Researcher: The target is a DUF2511 domain-containing protein from Morganella, and the binder is a nanobody.

Target: MKALALIPLLLVGAAQAAPLKTISKFEFGESWPFTREEVMINCREGHALWVINPSTLMSYPLNDVAAEQAKAQKMKVTDLSVILLKRPDDAEKYRDIAPVIEAAEALCGEK

Starting design: QLQLVESGGGLVQAGGSLRLSCTASGFTLAMGWFRQGPGKEREFVASIFWSDGSTYYADSVKGRFTISRDNAKNTLYLQMNSLKSEDTAVYYCAALPGFLEAGENGFVYWGKGTRVTVSS

The two are predicted to dock like this:
Amino acid sequence: MKALALIPLLLVGAAQAAPLKTISKFEFGESWPFTREEVMINCREGHALWVINPSTLMSYPLNDVAAEQAKAQKMKVTDLSVILLKRPDDAEKYRDIAPVIEAAEALCGEK
Amino acid sequence: QLQLVESGGGLVQAGGSLRLSCTASGFTLAMGWFRQGPGKEREFVASIFWSDGSTYYADSVKGRFTISRDNAKNTLYLQMNSLKSEDTAVYYCAALPGFLEAGENGFVYWGKGTRVTVSS
Repeated sequence: MKALALIPLLLVGAAQAAPLKTISKFEFGESWPFTREEVMINCREGHALWVINPSTLMSYPLNDVAAEQAKAQKMKVTDLSVILLKRPDDAEKYRDIAPVIEAAEALCGEK
Repeated sequence: QLQLVESGGGLVQAGGSLRLSCTASGFTLAMGWFRQGPGKEREFVASIFWSDGSTYYADSVKGRFTISRDNAKNTLYLQMNSLKSEDTAVYYCAALPGFLEAGENGFVYWGKGTRVTVSS
């Protein structure tokens, strides 16, 4: 008597912190906006997007959702501009972070 | 509140070794070591990210210091080899918690420090 036991797949609900990902100047090329060569990005609950400087462990909000969540919890939030490069054609403006926001948003769908 | 307890500091001869430990009271995304020598500003030494184990080192310690972790004990280590007099400092554990929490300098929590003295 050969019984093939179908083991039910238990979906273990993972209470996950959002995934972390290292991104680099090499990966982004000329679109890289940071004064550092590597940072980490993550997506937290509610599509709150963050960047983390691995040398200081400081984290900075990438979008309004992250900034509003930090404000609601009365968190001290350091201005992202302290780690941003100036635009080569306009030193009054910081480089565009849209490519970084897109990369961080991609993490929100990973599970 | 996340709490960090350092240990392992002491007096050691130049060329010797010492291992620092830091135990966290809860989950962290990343932990690291910083140090402040006499008359100097606090500087980065090394960090490790908990999820993927990525490590980062200051140039001054590369090849001599090794950062590591024990997930089961929520403990961070710093193995310091080939110590030099320039390594004399108070060493601080720092942690980035796993959830949004208020802390000094944004999300970062600091230990009270452990002193390392390297005699020549």

How does the nanobody sit?

Modeller: All structures and outcomes here are computed, not measured. Numbering runs sequentially along each chain, without an antibody scheme.

The binder's Phe34, Phe44 and Val108 cover the target's stretch from Ser55 to Met58, where a loop runs into a strand. Binder Phe49 lies against target Met40, Ile52 and Pro54, and binder Leu96 also meets Ile52. The binder's Leu100 and Phe107 rest on the target's Trp50 and Met75. Hydrogen bonds join binder Ser47 to the backbone of target Pro54, binder Tyr56 to target Thr22, and the backbone of binder Gly98 to target Arg44.

Researcher: With that as the parent, what does the binder mutation S47V do?

Modeller: It comes out behind in the prediction. Valine lacks the hydroxyl that bonds to the backbone of target Pro54, which may explain the loss. The design cannot be placed reliably, so its new contacts are unknown.

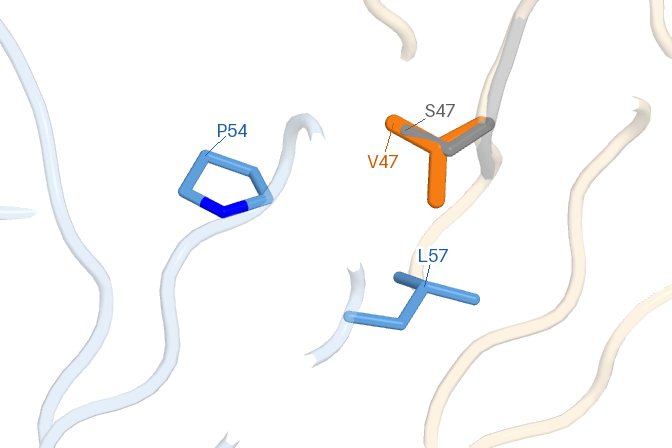
S47V laid onto the parent's pose near target Pro54 and Leu57, with the old side chain gray, the new one orange and target residues blue. Only one of the repeated predictions is pictured each time, with dashes for its possible hydrogen bonds; the text follows the consensus of the predictions, so the two can differ.

Researcher: What about F49M/L96F?

Modeller: The prediction is about level, so the parent stays. Met49 keeps target Met40 but gives up Ile52 and Pro54, while Phe96 meets Ile52 as leucine does. The pose shifts, bringing binder Phe99 to target Asn42, Arg44 and Trp50, so gains may offset losses.

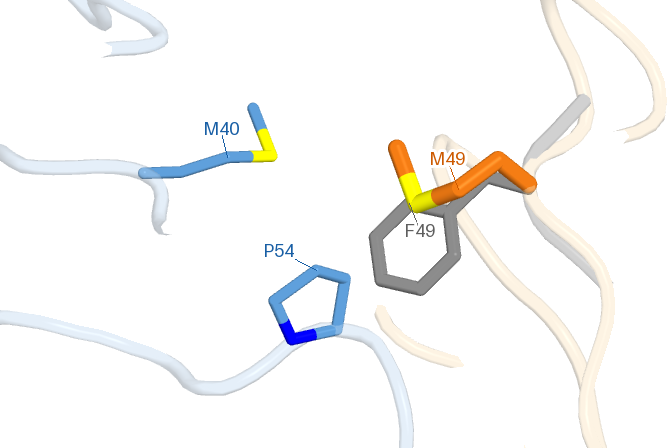
F49M near target Met40 and Pro54, with the old binder laid onto the new pose.

Researcher: And V108M?

Modeller: The calculation disfavors it. The compact valine sits against target Leu57 and Met58. A longer, flexible methionine may fit less neatly, but there is no dependable pose to confirm that.

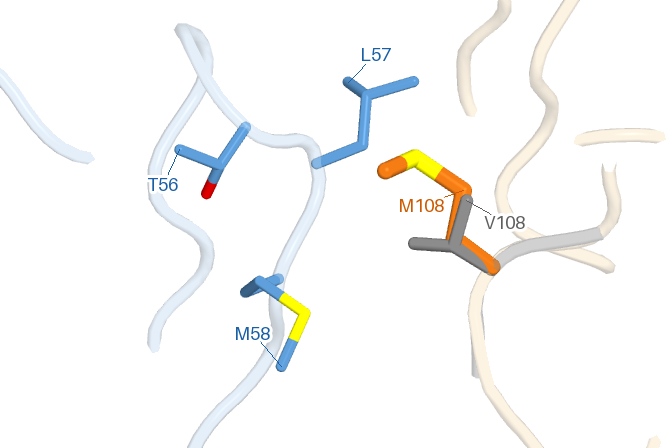
V108M laid onto the parent's pose beside target Thr56, Leu57 and Met58.

Researcher: How does S47R fare?

Modeller: It is predicted to weaken binding. Arginine can donate hydrogen bonds, but is probably too long to reproduce serine's link to target Pro54. Its placement is uncertain.

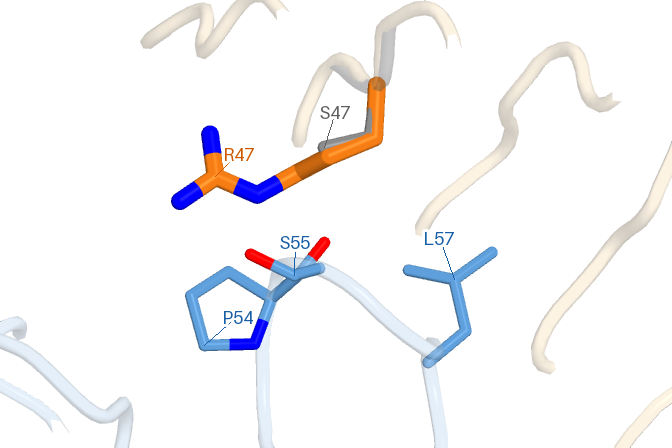
S47R laid onto the parent's pose near target Pro54, Ser55 and Leu57.

Researcher: And S47W?

Modeller: It comes out behind in the prediction, again without a trustworthy pose. With valine, arginine and tryptophan all disfavored, the likely preference is for a small polar side chain beside target Pro54.

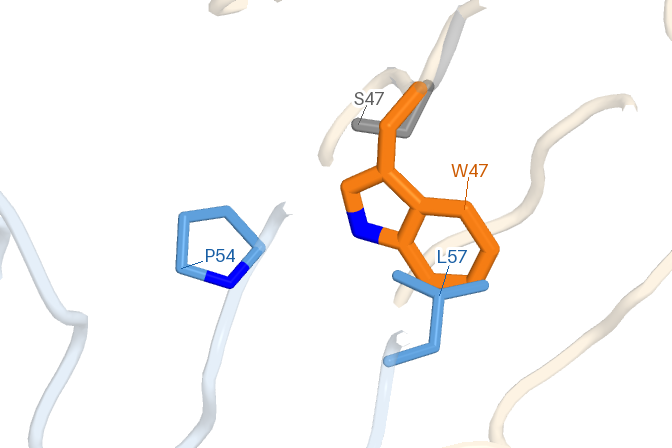
S47W laid onto the parent's pose near target Pro54 and Leu57.

Researcher: What does F107N do?

Modeller: It comes out ahead in the prediction and becomes the parent. Phenylalanine touches target Trp50, Ser59 and Met75, whereas asparagine keeps only Met75. The contacts alone do not explain the gain, though a smaller polar group may suit the neighborhood of Ser59.

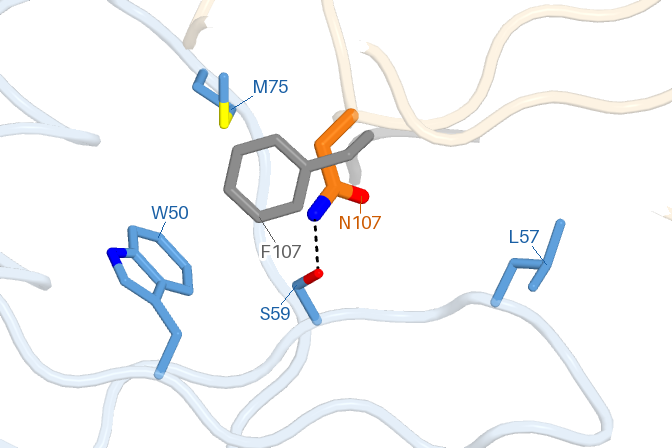
F107N with target Trp50, Leu57, Ser59 and Met75.

Researcher: What happens with S51A?

Modeller: The calculation disfavors it. Ser51 hydrogen-bonds to the backbone of target Leu20, while alanine makes no lasting contact. The pose shifts: binder Gly98 trades its bond to target Arg44 for one to Ala18, and binder Phe49 leaves target Ile52. The hydroxyl may help hold the nanobody in register.

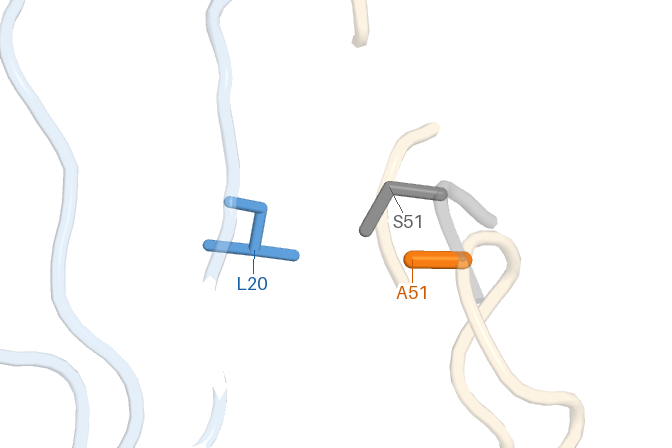
S51A beside target Leu20.

Researcher: And L29F/G103S?

Modeller: That design falls far behind in the prediction. In the parent, Leu29 only grazes target Leu20, Asn42 and Arg44, and Gly103 has no persistent contact. The mutant has no reliable pose, and neither mutation can be singled out.

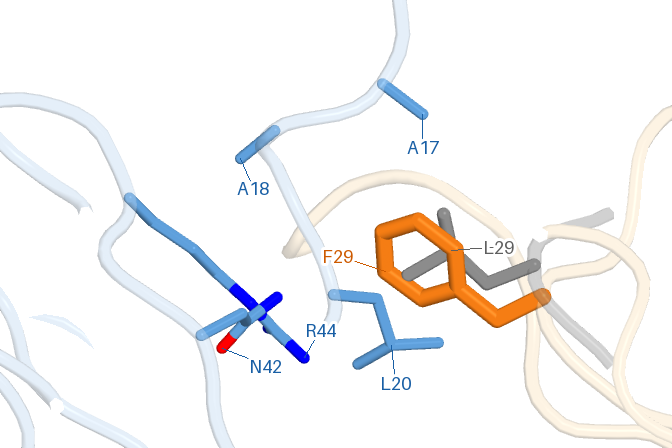
L29F with target Ala17, Ala18, Leu20, Asn42 and Arg44.

Researcher: How about L96N?

Modeller: It is predicted to strengthen binding, and joins F107N in the parent. Leucine simply rests on target Ile52, while asparagine hydrogen-bonds to target Ser59 and the backbone of Leu57. An amide of similar size seems to satisfy polar groups that leucine cannot. Elsewhere, binder Ala102 reaches target Lys74, and binder Gly103 pairs backbone to backbone with target Lys76.

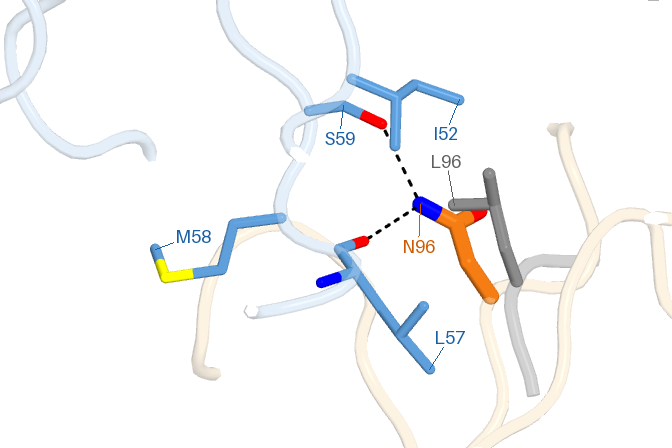
L96N with target Ile52, Leu57, Met58 and Ser59.

Researcher: What does F49Y give?

Modeller: A design that comes out behind in the prediction. Tyrosine retains target Leu20, Met40 and Ile52 but loses Pro54, and its hydroxyl gains no bond to the target, a possible cost. Binder Ala102 also leaves target Lys74, although binder Asn107 gains a bond to the backbone of target Ser59.

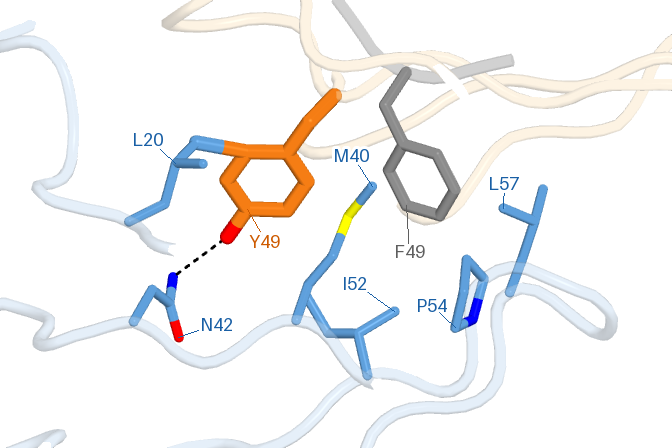
F49Y with target Leu20, Met40, Asn42, Ile52, Pro54 and Leu57.

Researcher: And A94W?

Modeller: The calculation strongly disfavors it. Alanine just brushes target Leu57, and tryptophan only brushes Thr56 and Leu57, so the contacts explain little. The bulky ring may disturb the nanobody's own packing.

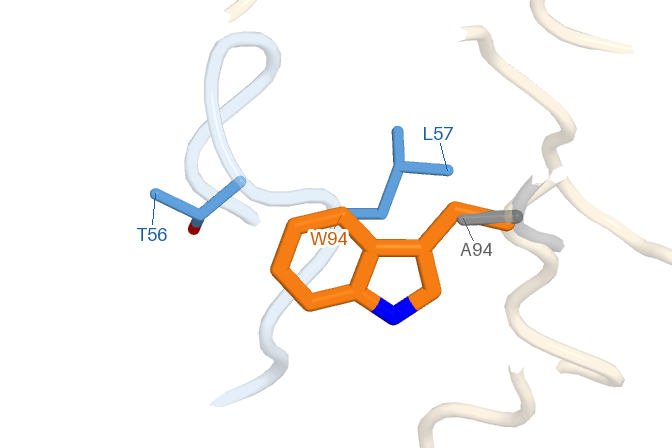
A94W beside target Thr56 and Leu57.

Researcher: What about F49N/S54F?

Modeller: It comes out far ahead in the prediction, and both mutations enter the parent. Asn49 gives up target Ile52 and Pro54, keeps Leu20 and Met40, and adds hydrogen bonds to Thr22 and the Leu20 backbone. Phe54 lies against target Thr22 and Glu38, where serine hardly reaches Thr22.

Nearby, binder Ser51 and Asp52 gain bonds to the target backbone at Leu20 and Thr22 respectively, and binder Ala30 meets target Met40. This polar network plausibly drives the gain, but the design does not separate the mutations.

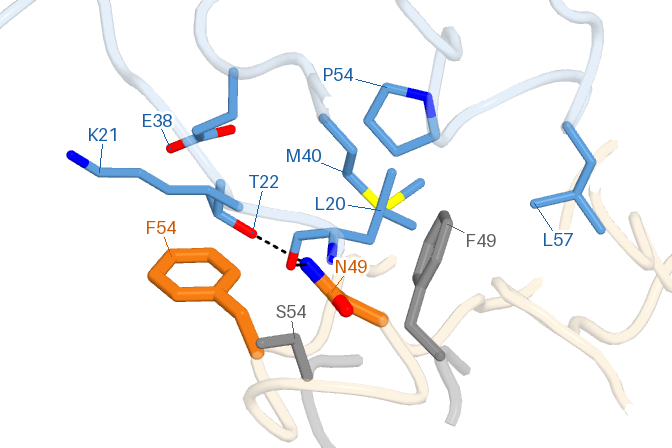
F49N/S54F with target Leu20, Lys21, Thr22, Glu38, Met40, Pro54 and Leu57.

Researcher: How does N49W compare?

Modeller: It is predicted to weaken binding greatly. Tryptophan covers target Leu20, Met40, Ile52 and Pro54 but loses asparagine's hydrogen bonds. The pose shifts, and binder Tyr56 loses its bond to target Thr22 and its contact with Met40. More nonpolar coverage apparently cannot replace the polar links.

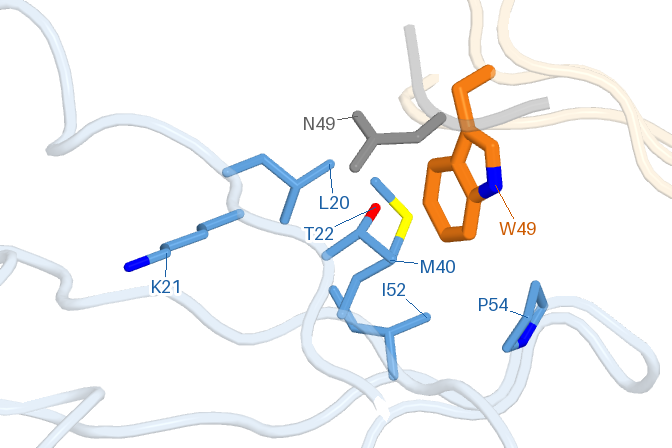
N49W with target Leu20, Lys21, Thr22, Met40, Ile52 and Pro54.

Researcher: And G32L/G103L?

Modeller: The pair is disfavored by the calculation. Gly32 scarcely meets target Leu57, while Leu32 lies on Ser55, Thr56 and Leu57, the very contacts binder Phe34 now loses. Leu103 drops glycine's backbone bond to target Lys76. Either change could be responsible.

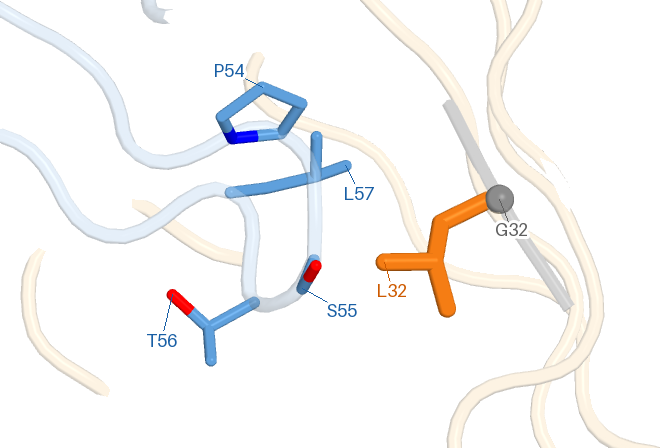
G32L with target Pro54, Ser55, Thr56 and Leu57.

Researcher: What does G103S do alone?

Modeller: The prediction is essentially unchanged, and the parent keeps glycine. Serine preserves the backbone bond to target Lys76 and adds one to Lys74. This hints that L29F is the trouble in L29F/G103S, although the parents differ.

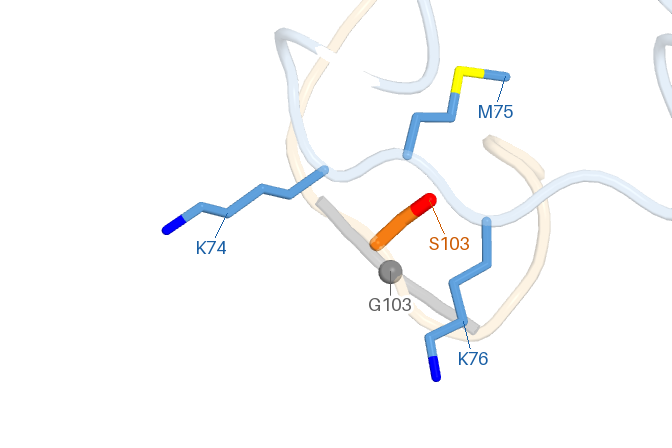
G103S beside target Lys74, Met75 and Lys76.

Researcher: And F54S/A102S?

Modeller: It roughly ties in the calculation, so neither mutation is kept. Ser54 replaces the ring's contacts at target Thr22 and Glu38 with a hydrogen bond to Thr22. Ser102 stays on target Lys74 but loses alanine's backbone bond to Gln73, while binder Gly103 gains one to Lys74. Phe54 thus looks replaceable, unless A102S compensates.

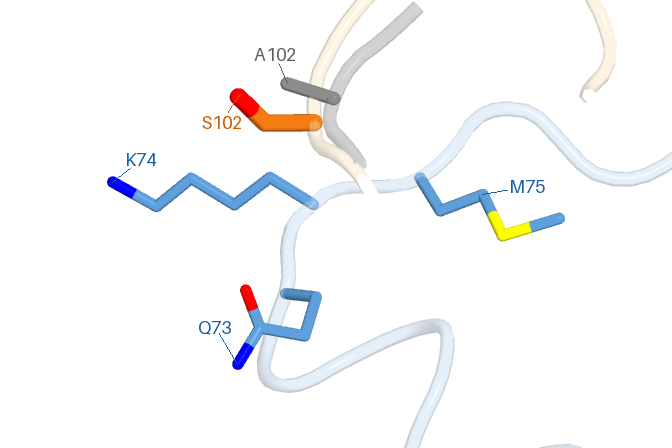
A102S beside target Gln73, Lys74 and Met75.

Researcher: What happens with G32E?

Modeller: It lands far behind in the prediction. Where glycine only skims target Leu57, glutamate presses on Pro54 and Leu57, probably a poor setting for a charge. Binder Phe34 loses Leu57, binder Ser47 loses its bond to Pro54, and binder Tyr56 swaps its bond from target Thr22 to Arg36.

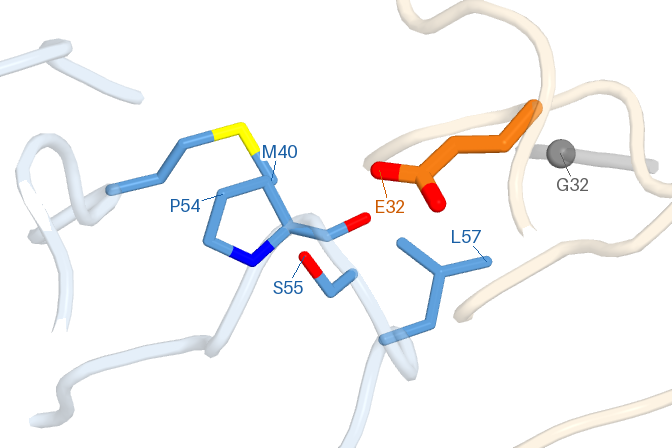
G32E with target Met40, Pro54, Ser55 and Leu57.

Researcher: And N49M?

Modeller: It is strongly disfavored by the calculation. Methionine touches target Leu20 and Met40 as asparagine does, but makes neither hydrogen bond, and binder Asp52 loses its link to the backbone of target Thr22. That suggests the amide itself matters.

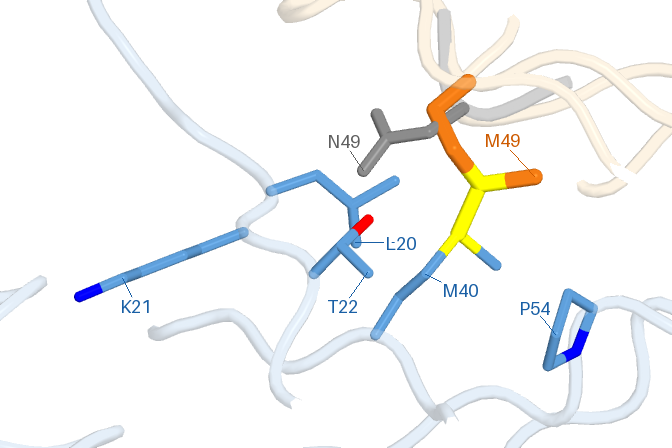
N49M with target Leu20, Lys21, Thr22, Met40 and Pro54.

Researcher: Which design is best overall?

Modeller: F49N/S54F/L96N/F107N, which comes out far ahead of the start in the prediction and has a confidently modelled interface.

Final design: QLQLVESGGGLVQAGGSLRLSCTASGFTLAMGWFRQGPGKEREFVASINWSDGFTYYADSVKGRFTISRDNAKNTLYLQMNSLKSEDTAVYYCAANPGFLEAGENGNVYWGKGTRVTVSS

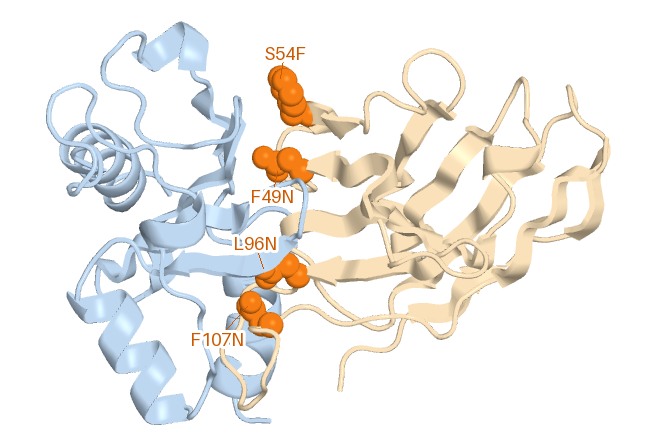
The whole final complex, with the target pale blue, the binder pale orange and side chains that differ from the start as orange spheres.

Researcher: What does this target want from a binder?

Modeller: The predictions favor compact polar side chains where the target offers backbone groups and hydroxyls. Binder Asn49, supported by Ser51, Asp52 and Tyr56, engages the target's Leu20 and Thr22. Binder Asn96 bonds to target Leu57 and Ser59, and in the final complex binder Asn107 also bonds to Ser59. Binder position 47 favors serine, facing the backbone of target Pro54.

Nonpolar contacts surround these bonds. Binder Phe34, Phe44 and Val108 cover target Ser55 through Met58, binder Leu29 meets target Leu20 and Ile52, and binder Leu100 rests on target Trp50 and Met75. Serine appears tolerated at binder positions 54, 102 and 103, the last of which holds the target through its backbone.

The predictions argue against bulk or charge at binder positions 32 and 47, tryptophan at 94, methionine at 108, removing the hydroxyl at 51, and exchanging Asn49 for a large hydrophobic residue. Here they favor well-placed hydrogen bonds over added bulk.